Substitutions in a minibinder against the UPF0346 protein SSIL_2092

The binder covers a surface of SSIL_2092, a UPF0346 protein from Bacillales, where helices and adjoining loops present aromatic side chains among acidic and other polar ones. The binder itself is a three-helix minibinder of 87 residues. All structures and outcomes described here are computed predictions, and none comes from an experiment.

Target sequence: MKKSFYHFALTYRGGEWSDEKVRFAESMFLDHAFPKMSDSFEELTNYIEFQSDEYLTIGAFDQLWDLYESKFSI

Starting binder sequence: GLVEEFYENAAIQAELVPIGLDLLDQMNAVKKAIKKESTPELEAKLAELTAEFEYYSPQFKEVKAKQDVVDAKLRKKYGPEIIEYLN

Predicted starting complex, target first:
């Protein structure tokens, strides 16, 4: 079964705080409204724009999304 | 109590998130059409969608700020693993 973006990004929790992907993952975990089952780049980007959080940034999201797609794309 | 507040705030967020995402989808579609060829009808539609978005966006941000406070209190009272339990 394919992991969702949410579950993929959770694997970055506990990493180096200097890494914005780690900061994203920690804030995502604490955000109860985050769309945990979404695999839509557009929906997730819209969600990040709709909410306001210091570490849930488009830049960090784009990095994580690229890594997520590279792991689950052939 | 704190758990009741958590779920009350979560219900409000669950109502607002689909509304906000749908508005952003529509705004993005109209913006793409305007980039291709702007018309008074498209500009009026974008202004309407923007006004609706500005009505809902502060409501979501307010409830998220309240939920962040509740989350911090739950973690302090019950330990950090409470968040995994409630999520």

At the start, binder helix 1 runs across target Asn46, Tyr47 and Phe50, helix 2 reaches from target Phe50 and Asp53 to Leu30 and His32, and helix 3 meets target Phe29. Each trial modifies the running best, initially the starting design, and is compared with it. All substitutions are in the binder, and target residues are identified as such.

Trial 1. Changing leucine 21 to tryptophan, aspartate 25 to histidine, glutamine 67 to leucine and asparagine 87 to threonine makes the design rank worse. Beforehand, Leu21 rests against target Glu43, Asn46 and Tyr47, Asp25 hydrogen-bonds to target Asn46, and Asn87 bonds to target His32 and the Phe29 backbone. The variant cannot be placed reliably, and no single substitution can be blamed.

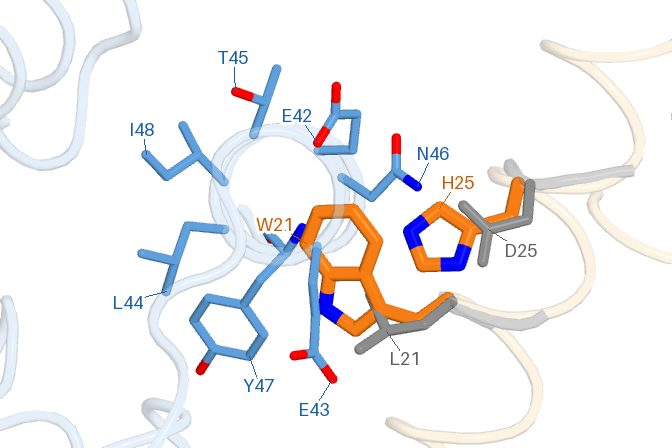
Leucine 21 to tryptophan and aspartate 25 to histidine, overlaid on the earlier pose near target Glu43, Asn46 and Tyr47, with old side chains gray, new ones orange and target residues blue. The close-ups each come from a single predicted structure, whose polar contacts are dashed; the text counts only contacts that most of the models share.

Trial 2. Leucine 24 to tyrosine ranks worse. Leu24, in helix 1, fits against target Asn46, Glu49 and Phe50. A long phenolic side chain may be too bulky here, although the variant's placement is too uncertain to show this.

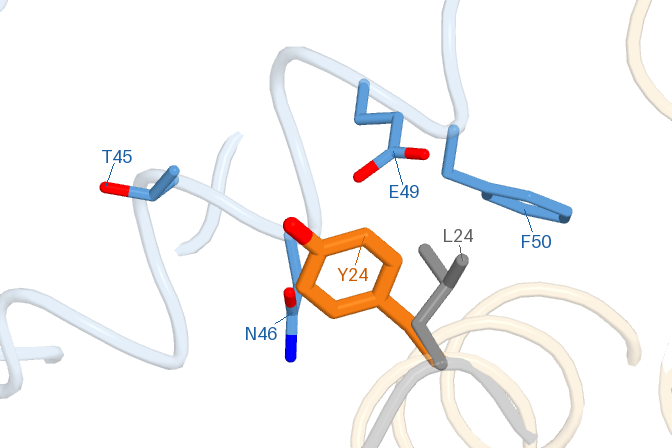
Leucine 24 to tyrosine, overlaid on the earlier pose beside target Asn46, Glu49 and Phe50.

Trial 3. Leucine 21 to histidine also ranks worse. Leucine offers a nonpolar surface to target Glu43, Asn46 and Tyr47, and a flat, polar imidazole plausibly matches that patch less well. The histidine's own contacts remain undetermined.

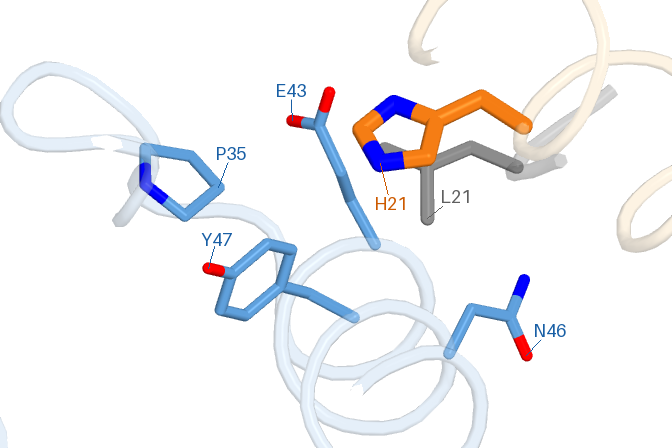
Leucine 21 to histidine, overlaid on the earlier pose beside target Glu43, Asn46 and Tyr47.

Trial 4. With valine 17 to arginine, tyrosine 55 to phenylalanine, lysine 61 to glutamine and glutamate 81 to aspartate, the design ranks worse. Originally Val17 lies against target Tyr47 and Lys61 against target Ser52, while the other two make no lasting contact. A long, charged arginine may suit the valine's site poorly, but it is not tested alone and no dependable complex emerges.

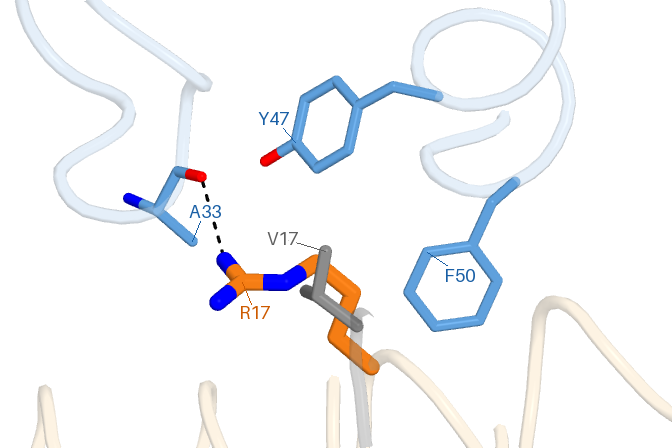
Valine 17 to arginine near target Ala33, Tyr47 and Phe50.

Trial 5. Valine 17 to leucine, paired with serine 57 to valine, ranks worse. Both add bulk, the first beside target Tyr47 and the second where helix 2 grazes target Phe50. Crowding around these rings is possible, though the prediction leaves the new arrangement unsettled.

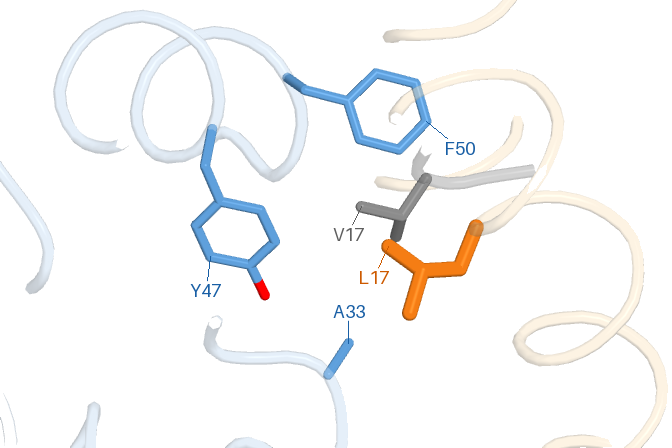
Valine 17 to leucine near target Ala33, Tyr47 and Phe50.

Trial 6. Aspartate 71 to threonine ranks far better and becomes the running best. Asp71, in helix 2, lies against target His32 and hydrogen-bonds to it, whereas Thr71 only brushes target Leu30. Elsewhere, Leu21 gains contact with target Phe50, and Phe60 with target Tyr47. Burying a carboxylate costs favorable interactions with water, so a neutral threonine may let the binder settle more comfortably despite the lost hydrogen bond.

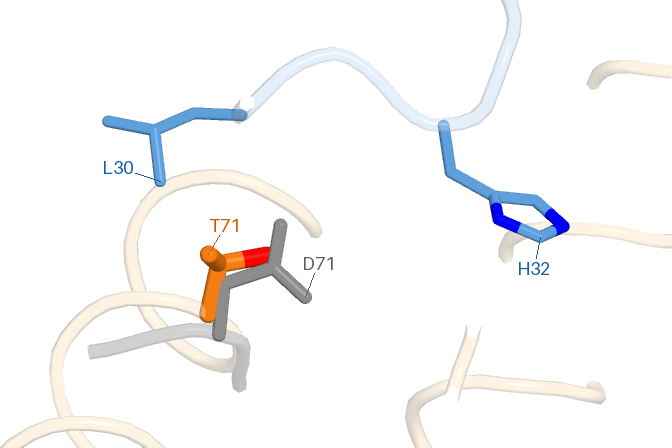
Aspartate 71 to threonine beside target Leu30 and His32.

Trial 7. Together, glutamine 13 to histidine, serine 57 to methionine, isoleucine 83 to phenylalanine and asparagine 87 to tryptophan rank far worse. In the running best, Gln13 touches target Ala33, Ile83 covers target Phe29 and Leu30, and the terminal Asn87 bonds to target His32 and the Phe29 backbone. Large rings could disrupt this compact arrangement, but without a trustworthy new structure the cause stays open.

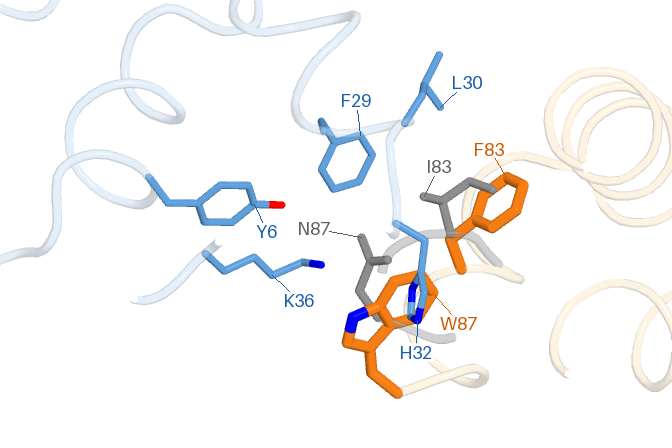
Asparagine 87 to tryptophan and isoleucine 83 to phenylalanine, overlaid on the earlier pose near target Phe29, Leu30, His32 and Lys36.

Trial 8. Phenylalanine 60 to tyrosine with glutamate 84 to proline ranks about the same, and neither is kept. Tyr60 still meets target Phe50 and Gln51, and exchanges packing against target Tyr47 for a hydrogen bond to it. Pro84 touches target Phe29 as the glutamate does, while Arg75 loses target Leu30. These changes may be minor or may offset each other.

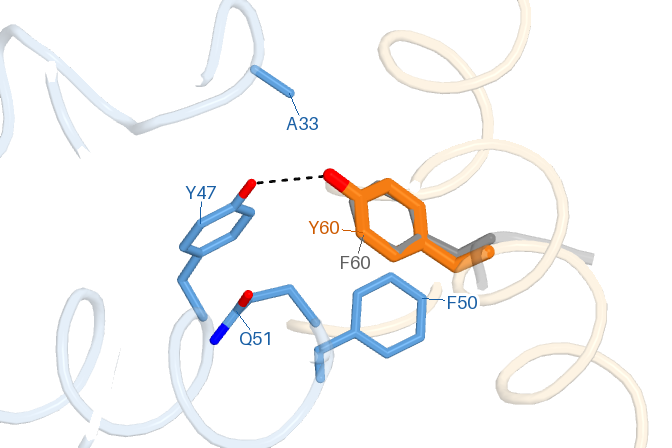
Phenylalanine 60 to tyrosine among target Ala33, Tyr47, Phe50 and Gln51.

Trial 9. A variant carrying leucine 16 to glycine, leucine 24 to tyrosine, phenylalanine 60 to asparagine and isoleucine 83 to methionine ranks far worse. Tyr24 hydrogen-bonds to target Glu49 but gives up target Phe50. Asn60 keeps only target Phe50, and Met83 preserves the isoleucine's partners. Glycine removes a light touch on target Phe50 and may destabilize helix 1. Glu84 gains a salt bridge with target Arg13, while Leu21, Lys61 and Asn87 lose packing. Of these substitutions, only Tyr24 has already ranked worse alone.

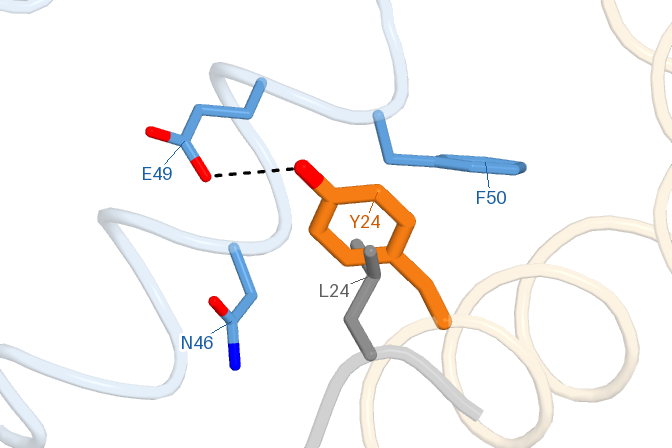
Leucine 24 to tyrosine beside target Asn46, Glu49 and Phe50.

Trial 10. Leucine 16 to lysine plus isoleucine 83 to alanine ranks far worse. Lys16 lacks the leucine's glancing contact with target Phe50, and Ala83 still reaches target Phe29 and Leu30, though with less nonpolar surface to offer. Lys32 gains a salt bridge with target Glu42, among other new contacts, but Phe60 leaves target Tyr47 and Gln51. The binder appears to shift, and either substitution could be responsible.

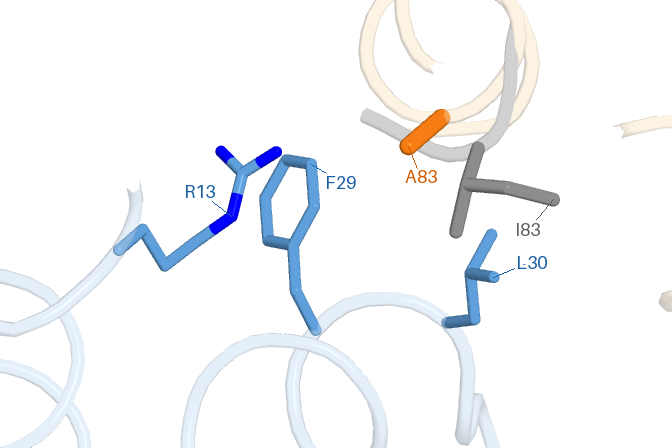
Isoleucine 83 to alanine near target Arg13, Phe29 and Leu30, with the old binder overlaid on the new pose.

Trial 11. On its own, serine 57 to aspartate ranks far worse. The small serine sits at the edge of target Phe50. The variant has no reliable placement, but a negative charge beside a nonpolar ring, on an already acidic surface, is a likely liability.

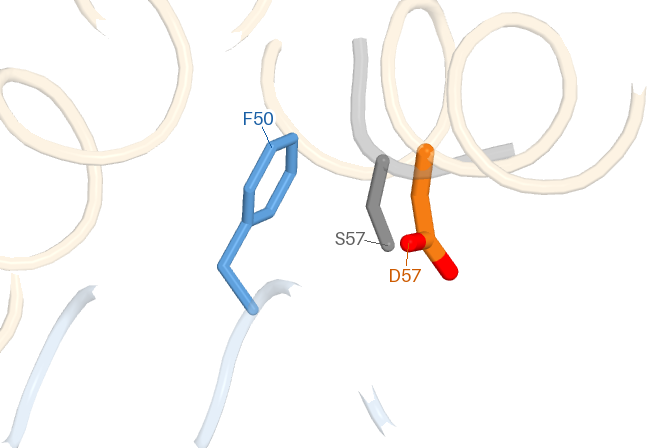
Serine 57 to aspartate beside target Phe50.

Trial 12. Leucine 24 to valine with aspartate 25 to serine ranks better, and both are carried forward. Val24 retains target Asn46, Glu49 and Phe50. Ser25 gives up the hydrogen bond to target Asn46 and only skims that residue and target Glu42. Meanwhile Asn28 gains a bond to target Glu49, and Leu21 loses target Phe50. Removing a negative charge near the target's glutamates may be the benefit, although the two substitutions are not separated.

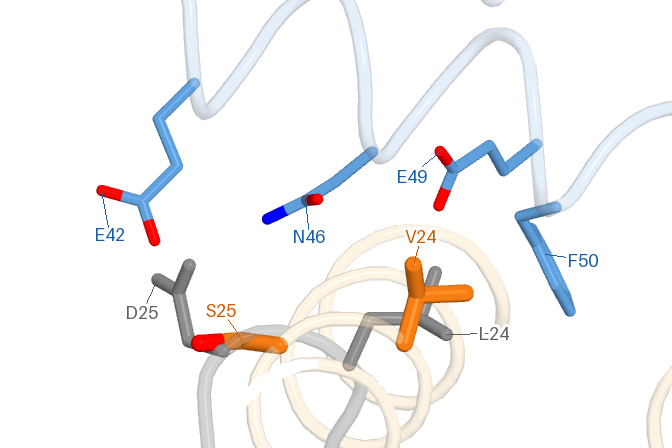
Leucine 24 to valine and aspartate 25 to serine near target Glu42, Asn46, Glu49 and Phe50.

Trial 13. Phenylalanine 60 to asparagine leaves the ranking essentially unchanged and is not adopted. The phenyl ring spans target Ala33, Tyr47, Phe50 and Gln51, whereas the amide rests on target Phe50 and hydrogen-bonds to target Gln51. Lys64 also gains contact with that glutamine. A well-placed polar group apparently compensates for the lost packing.

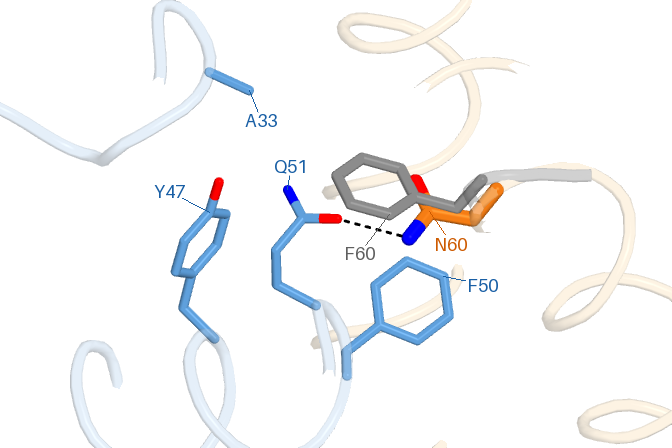
Phenylalanine 60 to asparagine among target Ala33, Tyr47, Phe50 and Gln51.

Trial 14. Glutamate 52 to glutamine ranks about the same, so the running best stands. This helix 2 position makes no persistent target contact with either side chain, consistent with its charge mattering little.

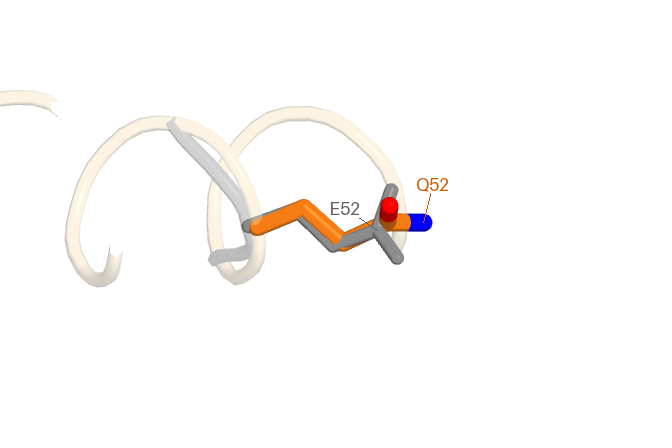
Glutamate 52 to glutamine, with no target residue close enough to draw.

Trial 15. Combining leucine 16 to phenylalanine, valine 24 to phenylalanine, asparagine 28 to serine and serine 57 to threonine gives a design that ranks far worse. Leu16, Val24 and Ser57 all border target Phe50, so enlarging them together may crowd it. Serine may also be too short to reproduce the bond from Asn28 to target Glu49. The predicted complex is too uncertain to check either idea.

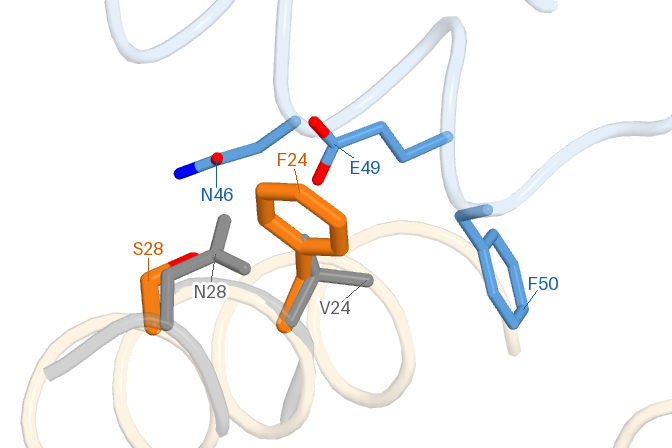
Valine 24 to phenylalanine and asparagine 28 to serine, overlaid on the earlier pose near target Asn46, Glu49 and Phe50.

Trial 16. Phenylalanine 6 to serine ranks worse. Early in helix 1, the phenyl ring lies against target His32, which the serine hardly reaches. Gln67 picks up contact with that histidine, while Arg75 loses target Leu30. The result suggests that a large side chain at position 6 provides useful cover for the imidazole.

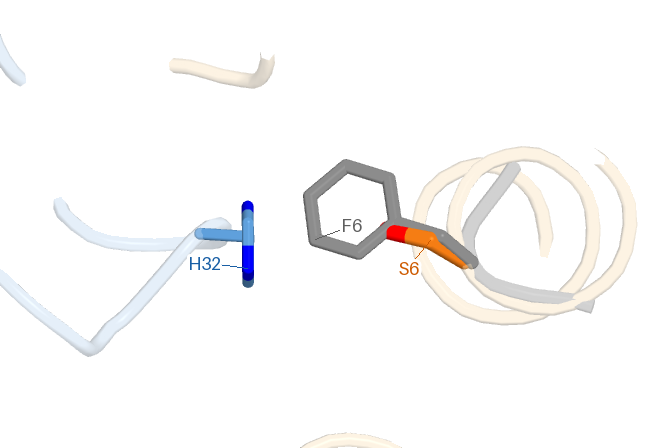
Phenylalanine 6 to serine beside target His32.

Trial 17. Tyrosine 7 to phenylalanine, valine 24 to leucine, phenylalanine 53 to leucine and phenylalanine 60 to asparagine together rank better, and all enter the running best. Phe7, like the tyrosine, has no stable target contact. The restored Leu24 keeps the valine's partners, and Leu53 still meets target Phe50. Asn60 gives up target Ala33 and Tyr47 but hydrogen-bonds to target Gln51 and the Phe50 backbone. Lys64 gains packing against target Gln51 and Asp53, and Asn28 loses its bond to target Glu49. Since Asn60 alone is neutral in trial 13, the gain presumably depends on the other substitutions or on the combination.

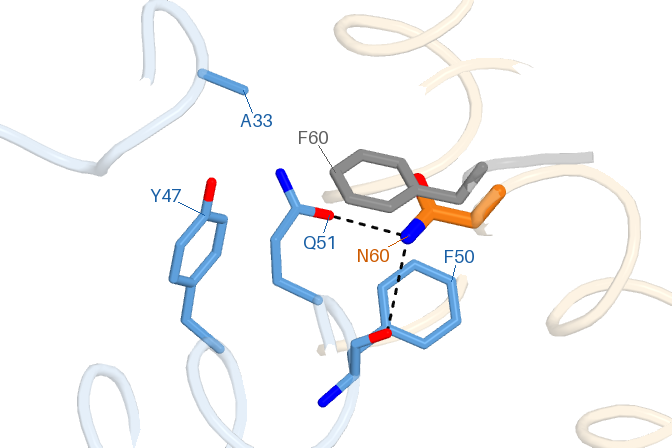
Phenylalanine 60 to asparagine near target Ala33, Tyr47, Phe50 and Gln51.

Trial 18. With leucine 16 to glutamate, asparagine 28 to tyrosine, asparagine 60 to glutamate and arginine 75 to histidine, the design ranks far worse. Glu60 keeps the bond to target Gln51 but loses the one to the target Phe50 backbone, which Lys61 now supplies. Tyr28 bonds to target Glu49 in place of target Glu42 and Asn46. His75 stays on target Leu30, and Glu16 makes no lasting contact. Added negative charge near an acidic surface may contribute, but no substitution is isolated.

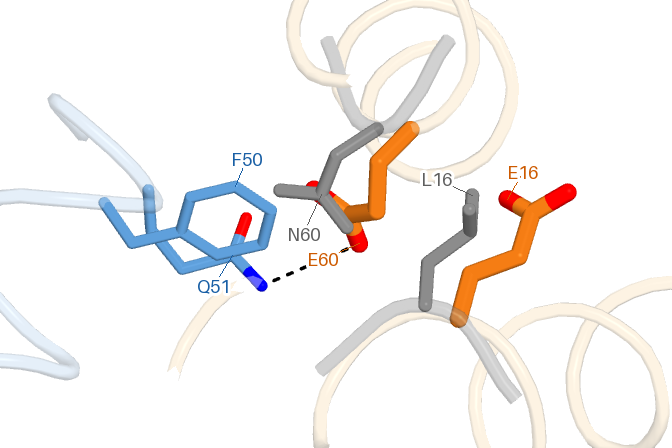
Asparagine 60 to glutamate and leucine 16 to glutamate near target Phe50 and Gln51.

Trial 19. Glutamate 52 to glutamine, now made on the newer running best, again ranks about the same and is not retained. As before, neither side chain engages the target.

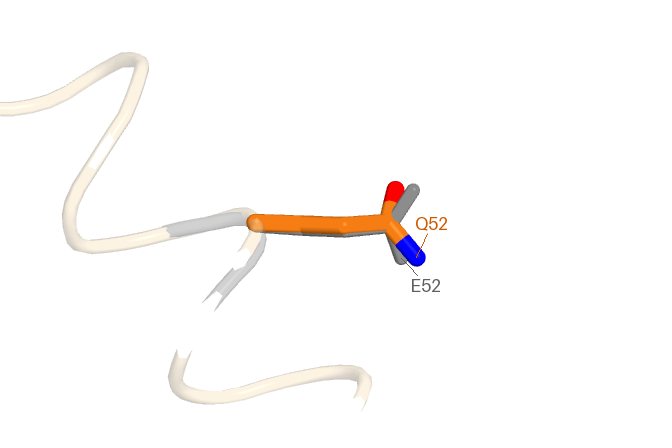
Glutamate 52 to glutamine, with no target residue within drawing range.

The best design overall comes from trial 17. It ranks far better than the start, and its interface is predicted with confidence. It carries tyrosine 7 to phenylalanine, aspartate 25 to serine, phenylalanine 53 to leucine, phenylalanine 60 to asparagine and aspartate 71 to threonine.

Final binder sequence: GLVEEFFENAAIQAELVPIGLDLLSQMNAVKKAIKKESTPELEAKLAELTAELEYYSPQNKEVKAKQDVVTAKLRKKYGPEIIEYLN

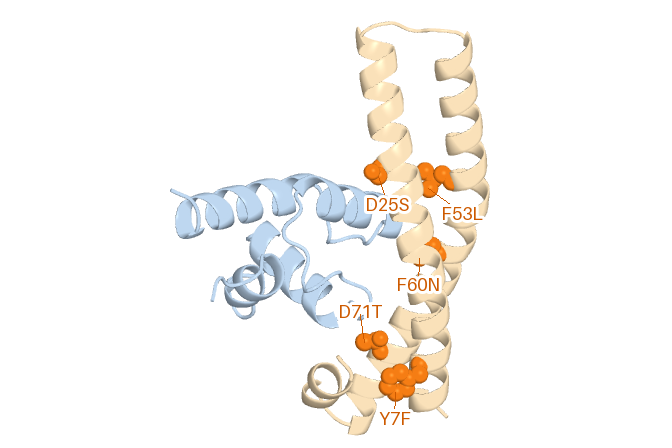
The whole final complex, with the target pale blue, the binder pale orange and side chains that differ from the start as orange spheres.

The predictions favor a binder that meets target Tyr47 and Phe50 with moderately sized aliphatic side chains: Val17, Leu21, leucine or valine at 24, and Leu53. Position 60 accepts an aromatic ring or a hydrogen-bonding asparagine. Around target Phe29, Leu30 and His32, the favored design has a large ring at 6, a nonpolar Ile83 and a hydrogen-bonding Asn87, with neutral threonine at 71 giving the clearest single gain. Asn28 bonding to target Glu42 and Asn46, and Lys64 pairing with target Asp53, add polar contacts to the modelled interface.

The predictions disfavor aspartate at 57 or 71, histidine at 21, tyrosine at 24 and serine at 6. Less certainly, because the evidence comes from combined substitutions, they favor serine over aspartate at 25 and argue against replacing Leu16, enlarging Val17 or Ser57, or adding rings at 83 and 87.